The target is the sporulation protein YqfC from Eubacterium, with this sequence: MFNVDNEYDIPRDVINNECLCQITGRREVIVENYKRIKNISEEEIEVICKKYNIRVMGEKLIISYYNSDTMVIGGCVNEVLFC

The starting binder is a nanobody of 120 residues: QVQLVESGGGLVQPGGSLRLSCAASGFTFSKAVMTWVRQAPGKGPEWIAVINGDGNVLRTDSTKGRFTISRDNAKNTLYLQMTSLKPEDTALYYCAKHYLDRYGRPVQYRGPGTQVTVSS

Backbone model:
């Protein structure tokens, strides 16, 4: 049975259970739906998600923008690990 | 031109408190992601805390509890309130603004820093 307002939307529980990670080249990583930060440095930014962490490794890393849902990491990205 | 000037450092005994200030100009401070960083002799730079334009703070668990970053957008000023200071907190403290330029390259502006020395 279809509920037009809710059943056509992406369920919030599915979105809230995963971080979304968009990698653009080696220059930018956008993380959505993160919970908090574990580590911040120019070589490593580790973001805590619900079931895993995302560890961005590189050089001259910065957090150029963030709000409660989205974080934009820039710099020279060498690795992105789900751990 | 971006300018960042820190103040409020000095010599303090263990257990003491200090409030550092960073006066900012030359950019739209109220929208900038700002950072306090410290560098102890012989060590690399250590990011202490990050604050966005809305006042949301990011910090690691290891810096939680003793240092509080805050901002006053009306005065274009960033603050670091430090309490329960320990000798290991001795370092040069500076504020920094990081952003990506139009080519996606990371750019850092930092102030000259203010020295904090914790010693009896």
């Amino acid at each position: 049975m279809f509920n037009v307002d809710n059943e056509y939307d992406i369920p919030r529980d599915v979105i809230n259970n995963e971080c979304l990670c968009q990698i653009t080249g080696r220059r930018e990583v956008i993380v959505e739906n993160y919970k908090r930060i574990k580590n911040i440095s120019e070589e490593e930014i580790e973001v805590i998600c619900k079931k895993y962490n995302i560890r961005v490794m590189g050089e001259k890393l910065i957090i150029s923008y963030y709000n409660s849902d989205t974080m934009v990491i820039g710099g020279c990205v060498n690795e992105v690990l789900f751990c | 031109q971006v300018q960042l000037v820190e103040s409020g450092g000095g010599l303090v005994q263990p257990g003491g408190s200090l409030r550092l200030s960073c006066a900012a100009s030359g950019f739209t401070f109220s929208k900038a992601v700002m950072t306090w960083v410290r560098q102890a002799p012989g060590k690399g730079p250590e990011w202490i805390a990050v604050i966005n334009g809305d006042g949301n703070v990011l910090r690691t668990d290891s810096t939680k509890g003793r240092f509080t970053i805050s901002r006053d957008n009306a005065k274009n000023t960033l603050y670091l309130q430090m309490t329960s200071l320990k000798p290991e907190d001795t370092a040069l403290y500076y504020c920094a603004k990081h952003y990506l330029d139009r080519y996606g390259r990371p750019v850092q502006y930092r102030g000259p820093g203010t020295q904090v020395t914790v010693s009896s």

Residues are numbered sequentially along each chain, not by an antibody scheme. All structures and outcomes described here are computed, and none comes from a binding measurement.

The site lies mostly on the target's strands. Target Y66 is surrounded by binder V33 from CDR1 and V50, N52, N56 and L58 from CDR2. The binder's framework residues W47 and T60 rest against target I40 and its neighbours, while H98, L100 and P106 from CDR3 gather around target I62. Each trial makes two substitutions in the binder and is compared with the baseline, the best design up to that point.

Trial 1 makes N56V and V57L in CDR2. The backbone of N56 hydrogen-bonds to target Y66, which V57 only grazes. Predicted affinity falls sharply, and the starting design remains the baseline. The variant cannot be placed reliably on the target. Since valine retains the backbone groups, a change in loop shape may be responsible.

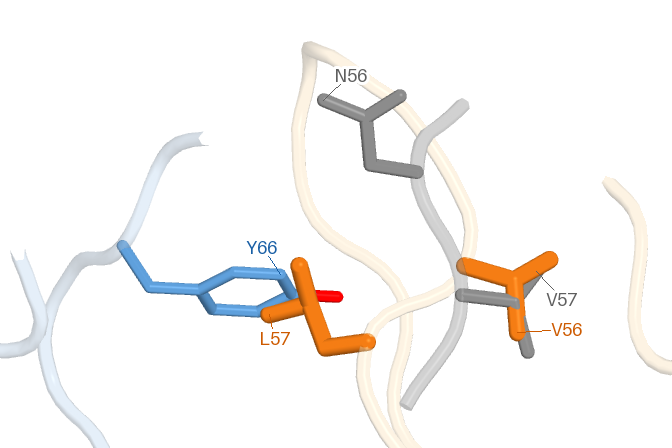
N56V and V57L are laid onto the baseline pose beside target Y66, with old side chains in gray, new ones in orange and target residues in blue. In every panel, a dashed line is a polar contact in that particular model; the text follows the consensus of the predictions, so the two can differ.

Trial 2 combines N52Y with L100S. N52 lies against target Y66 and hydrogen-bonds with it, using both backbone and side chain, while L100 contacts target I62, S64 and G74. Predicted binding is much weaker, and no dependable complex emerges. Tyrosine probably cannot reproduce the small amide's bonding geometry, and serine gives up nonpolar surface.

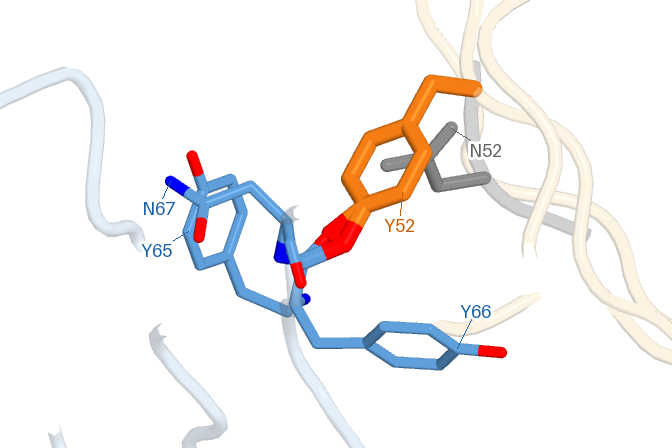
N52Y is shown with target Y65, Y66 and N67.

Trial 3 pairs N52A, at the same contact with target Y66, with R105G, at a CDR3 position that has no steady partner. The pair is predicted to be severely damaging, and the binding mode becomes uncertain. Alanine's lack of a hydrogen-bonding side chain is a likely cause, although glycine could also loosen CDR3.

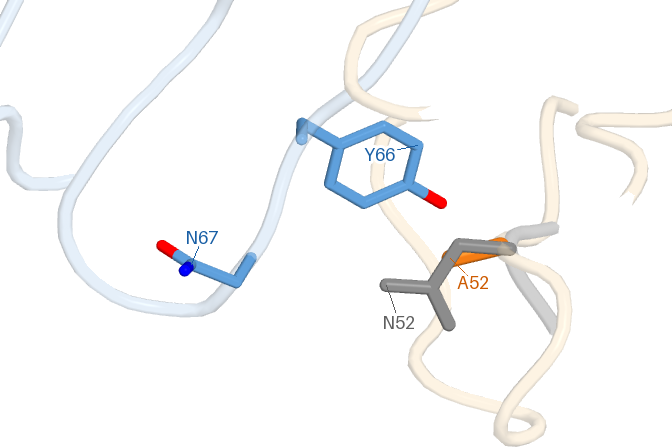
N52A is laid onto the baseline pose near target Y66 and N67.

Trial 4 introduces V33F and I51W. V33 sits against target Y66, whereas I51 hardly reaches it. Predicted affinity is far lower, with no clear placement of the binder. Two large rings may crowd the tyrosine or disturb the loops that hold it.

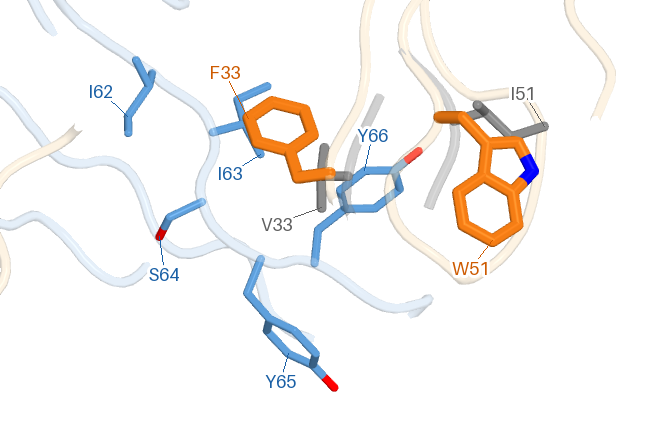
V33F and I51W are overlaid on the baseline pose beside target residues I62 to Y66.

Trial 5 joins V33F to L100N, changing one residue that touches target Y66 and another that touches target I62, S64 and G74. Predicted affinity falls steeply, and no contacts can be assigned with confidence. The recurrence of F33 suggests that room there is limited, but neither trial tests it alone.

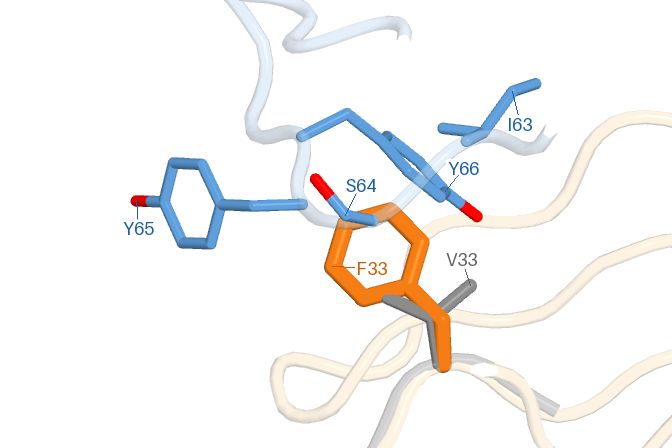
V33F appears on the baseline pose with target residues I63 to Y66.

Trial 6 makes N52Y and L58Y. Both original residues touch target Y66, and L58 also meets target I37 and M71. Predicted binding is far weaker, and the complex is poorly defined. The space around target Y66 may be too tight for additional rings.

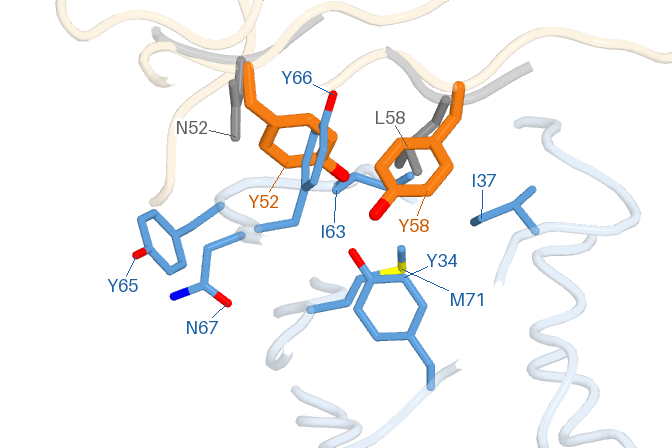
N52Y and L58Y are laid onto the baseline pose among target I37, Y66, N67 and M71.

Trial 7 makes R105N and P106Y. R105 has no lasting contact, and P106 rests on target I62 and G75. Predicted affinity rises greatly, and the variant becomes the baseline. Y106 hydrogen-bonds to target E28 and lies against target E28, I62, S64 and G74, while N105 only brushes target R27. Elsewhere, binder W47 gains contacts with target S41, L61 and I62, and binder L100 loses those with target I62 and S64. Tyrosine plausibly suits this patch because its ring can cover nonpolar surface while its hydroxyl reaches a carboxylate, although a contribution from N105 cannot be excluded.

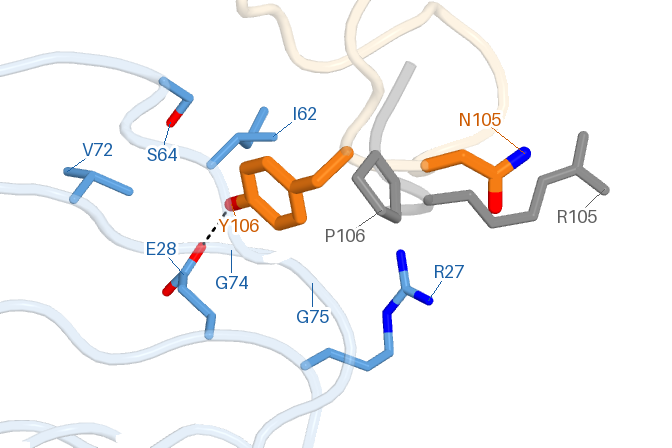
R105N and P106Y are shown with target R27, E28, I62, S64 and G74.

Trial 8 applies N52V and Y106N, replacing the residues that hydrogen-bond to target Y66 and E28, respectively. Predicted affinity is much lower, and the binder finds no settled position. Valine has no polar side chain, and asparagine is probably too short to do the work of tyrosine.

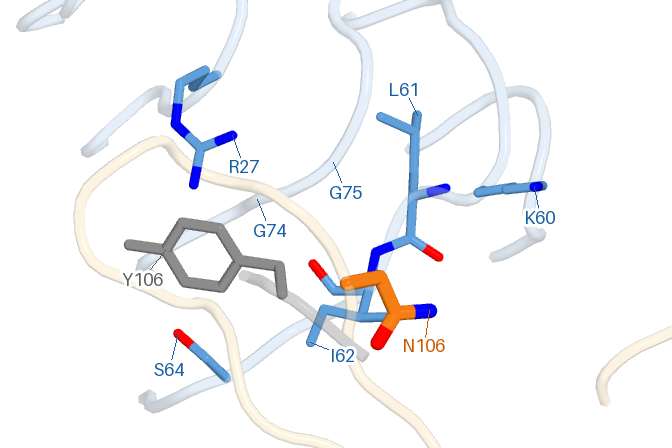
Y106N is overlaid on the baseline pose near target R27, I62, S64 and G74.

Trial 9 combines I51F and V107Y, at positions that lightly touch target Y66 and I62, respectively. The combination is predicted to be highly damaging and yields no trustworthy complex. Such marginal contacts do not explain so large a loss.

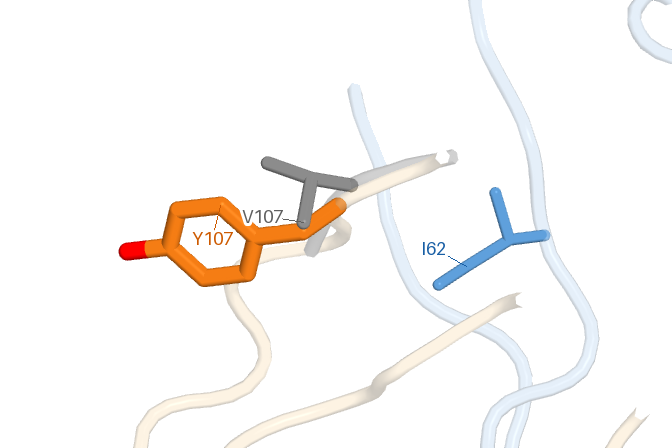
V107Y appears on the baseline pose beside target I62.

Trial 10 makes N52W and H98I. N52 bonds with target Y66, and in the current baseline H98 contacts target I62 and I63 and hydrogen-bonds to the latter's backbone. Predicted binding is much weaker, with the pose left uncertain. The likely cost is the loss of side-chain bonds to the target's backbone at two places.

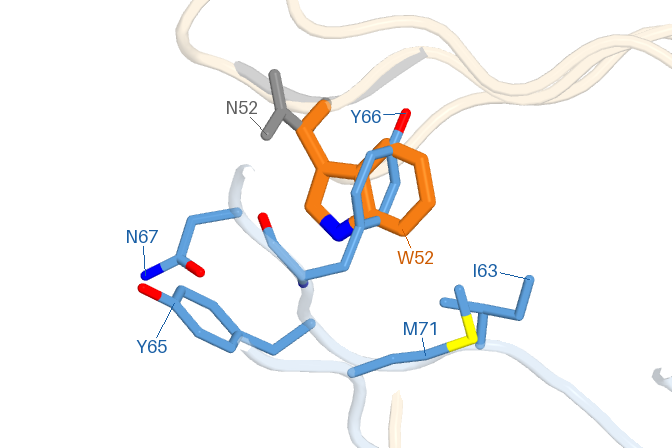
N52W is laid onto the baseline pose near target Y65, Y66, N67 and M71.

Trial 11 changes the same partners of target Y66 and I63 through N52V and H98K. Predicted affinity falls heavily, and no reliable contacts can be read. Lysine can donate hydrogen bonds but may lack the right geometry, and V52 could also account for the result by itself.

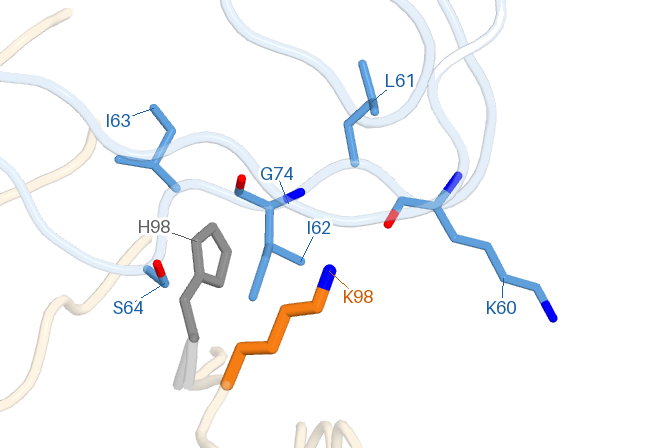
H98K is overlaid on the baseline pose with target L61, I62, I63 and S64.

Trial 12 pairs L100V with Y106R. L100 now has no steady contact, while Y106 spans target E28, I62, S64 and G74. Predicted affinity is far lower, and the binding mode is unresolved. Arginine could in principle pair with target E28, so the result suggests that the ring's fit matters more than an opposite charge.

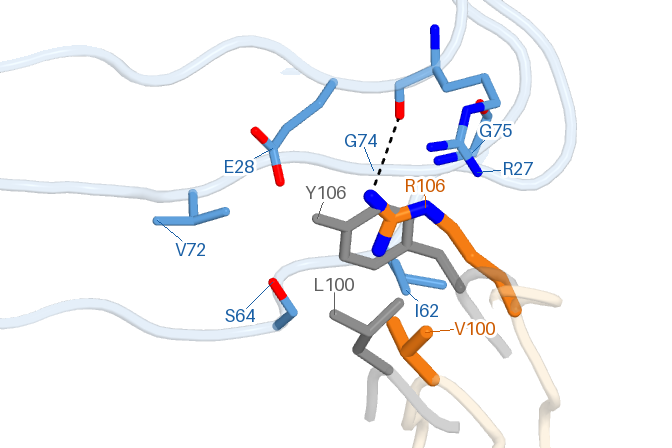
L100V and Y106R are shown with target R27, E28, I62 and S64.

Trial 13 introduces V33P and Q108E. V33 touches target Y66, and Q108 hydrogen-bonds to target E42. These substitutions are predicted to be very damaging, leaving no well-defined complex. Proline may distort CDR1, and the new glutamate may repel target E42.

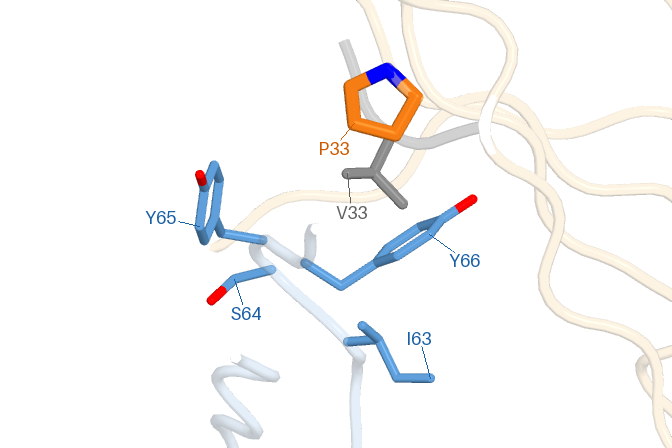
V33P is shown beside target residues I63 to Y66.

Trial 14 makes H98L and Y99R. H98 contacts target I62 and bonds to the backbone of target I63, while Y99 only skims target I62. Predicted binding is far weaker, and the binder's placement is unclear. Leucine's side chain cannot form the hydrogen bond, which may explain the loss, though the added charge could contribute.

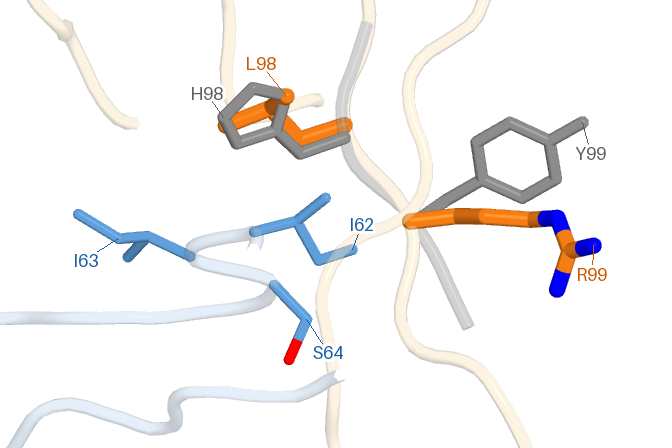
H98L and Y99R appear on the baseline pose with target I62, I63 and S64.

Trial 15 combines Y106P with Q108K, replacing the hydrogen-bond partners of target E28 and E42. Predicted affinity falls sharply. K108 forms a salt bridge with target E42, but P106 reaches only target I62 and G75. Binder W47 loses target L61 and I62, and binder H98 loses its bond to target I63, although binder L100 regains target S64. Because N105 is still present, this partial return to the starting contacts suggests that Y106 supports the wider interface, with the caveat that K108 is never tested alone.

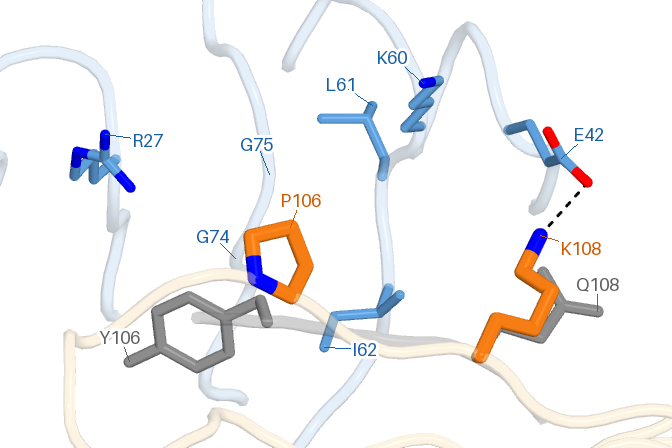
Y106P and Q108K are shown with target E42, L61, I62 and G75.

Trial 16 makes N52D and H98F, at the residues that bond to the backbone of target Y66 and I63. Predicted affinity is much lower, with no convincing pose. Both replacements roughly preserve shape but remove a hydrogen-bond donor, which suggests that shape alone is insufficient at one or both positions.

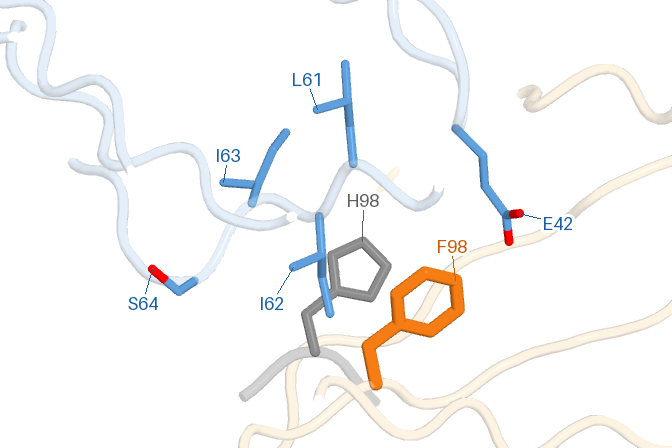
H98F is shown with target E42, L61, I62, I63 and S64.

Trial 17 introduces L58I and Y99S. In the baseline, L58 contacts target I37 and Y66, and Y99 grazes target I62. Predicted binding is stronger, and both substitutions pass into the baseline. I58 keeps leucine's contacts and adds target I40, S99 remains peripheral, and binder Q108 loses its bond to target E42. Isoleucine branches closer to the backbone and may fit this nonpolar patch better, but its effect cannot be separated from that of S99.

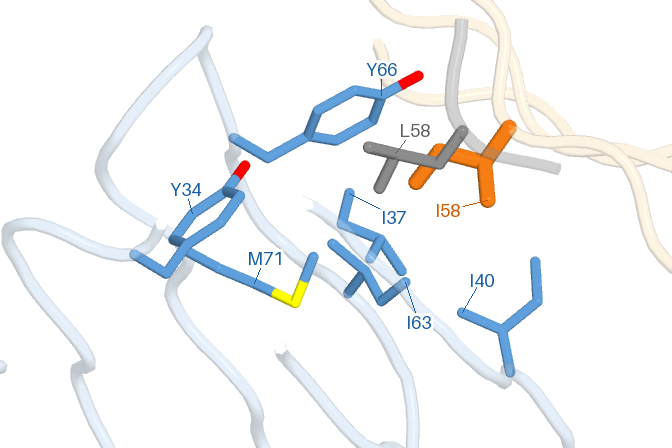
L58I is shown among target I37, I40, Y66 and M71.

Trial 18 pairs I58V with Y106W. I58 touches target I37, I40 and Y66, while Y106 bonds to target E28 and covers target I62, S64 and G74. Predicted affinity falls steeply, the complex becomes uncertain, and the baseline stands. Valine may underfill its patch, and tryptophan is bulkier than tyrosine and lacks its hydroxyl.

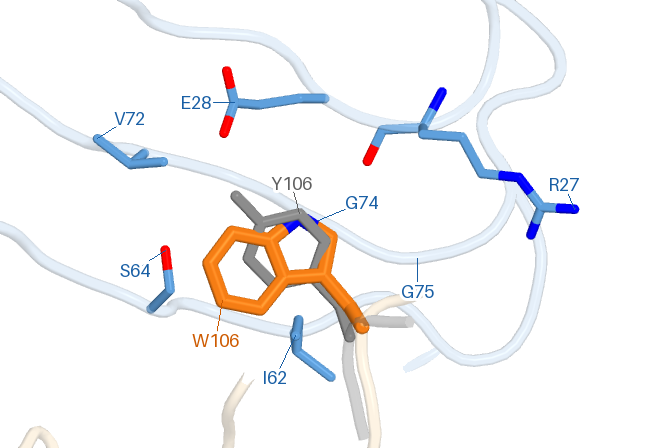
Y106W is shown with target R27, E28, I62, S64 and G74.

The best design of the series is that of trial 17, which carries L58I, Y99S, R105N and P106Y. Its interface is modelled with confidence, and its predicted affinity is far higher than that of the start.

Its sequence is: QVQLVESGGGLVQPGGSLRLSCAASGFTFSKAVMTWVRQAPGKGPEWIAVINGDGNVIRTDSTKGRFTISRDNAKNTLYLQMTSLKPEDTALYYCAKHSLDRYGNYVQYRGPGTQVTVSS

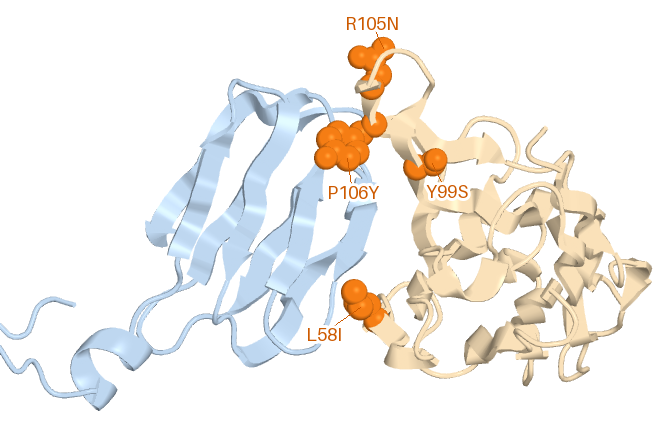
The whole final complex is shown with the target in pale blue, the binder in pale orange and the side chains that differ from the start as orange spheres.

The predictions favor a binder that encloses target Y66 with compact side chains: valine at 33, asparagine at 52 and an aliphatic residue such as isoleucine at 58, supported by backbone hydrogen bonds from binder positions 50, 52 and 56. Around target I62 they favor histidine at 98, which bonds to the backbone of target I63, and tyrosine at 106, which combines packing with a bond to target E28. Binder W47 spans the surface from target I40 to I62, T60 adds contact with target I40, and the backbone of binder G104 bonds to target R27, though these three positions are never varied.

The predictions disfavor aromatic bulk at binder positions 33, 51, 52 and 58, and every tested replacement of N52, H98 or Y106, even by residues of similar shape. Because substitutions always come in pairs, each preference is an inference. Together they point to close nonpolar packing with well-placed hydrogen bonds, for which added size or charge appears to be a poor substitute.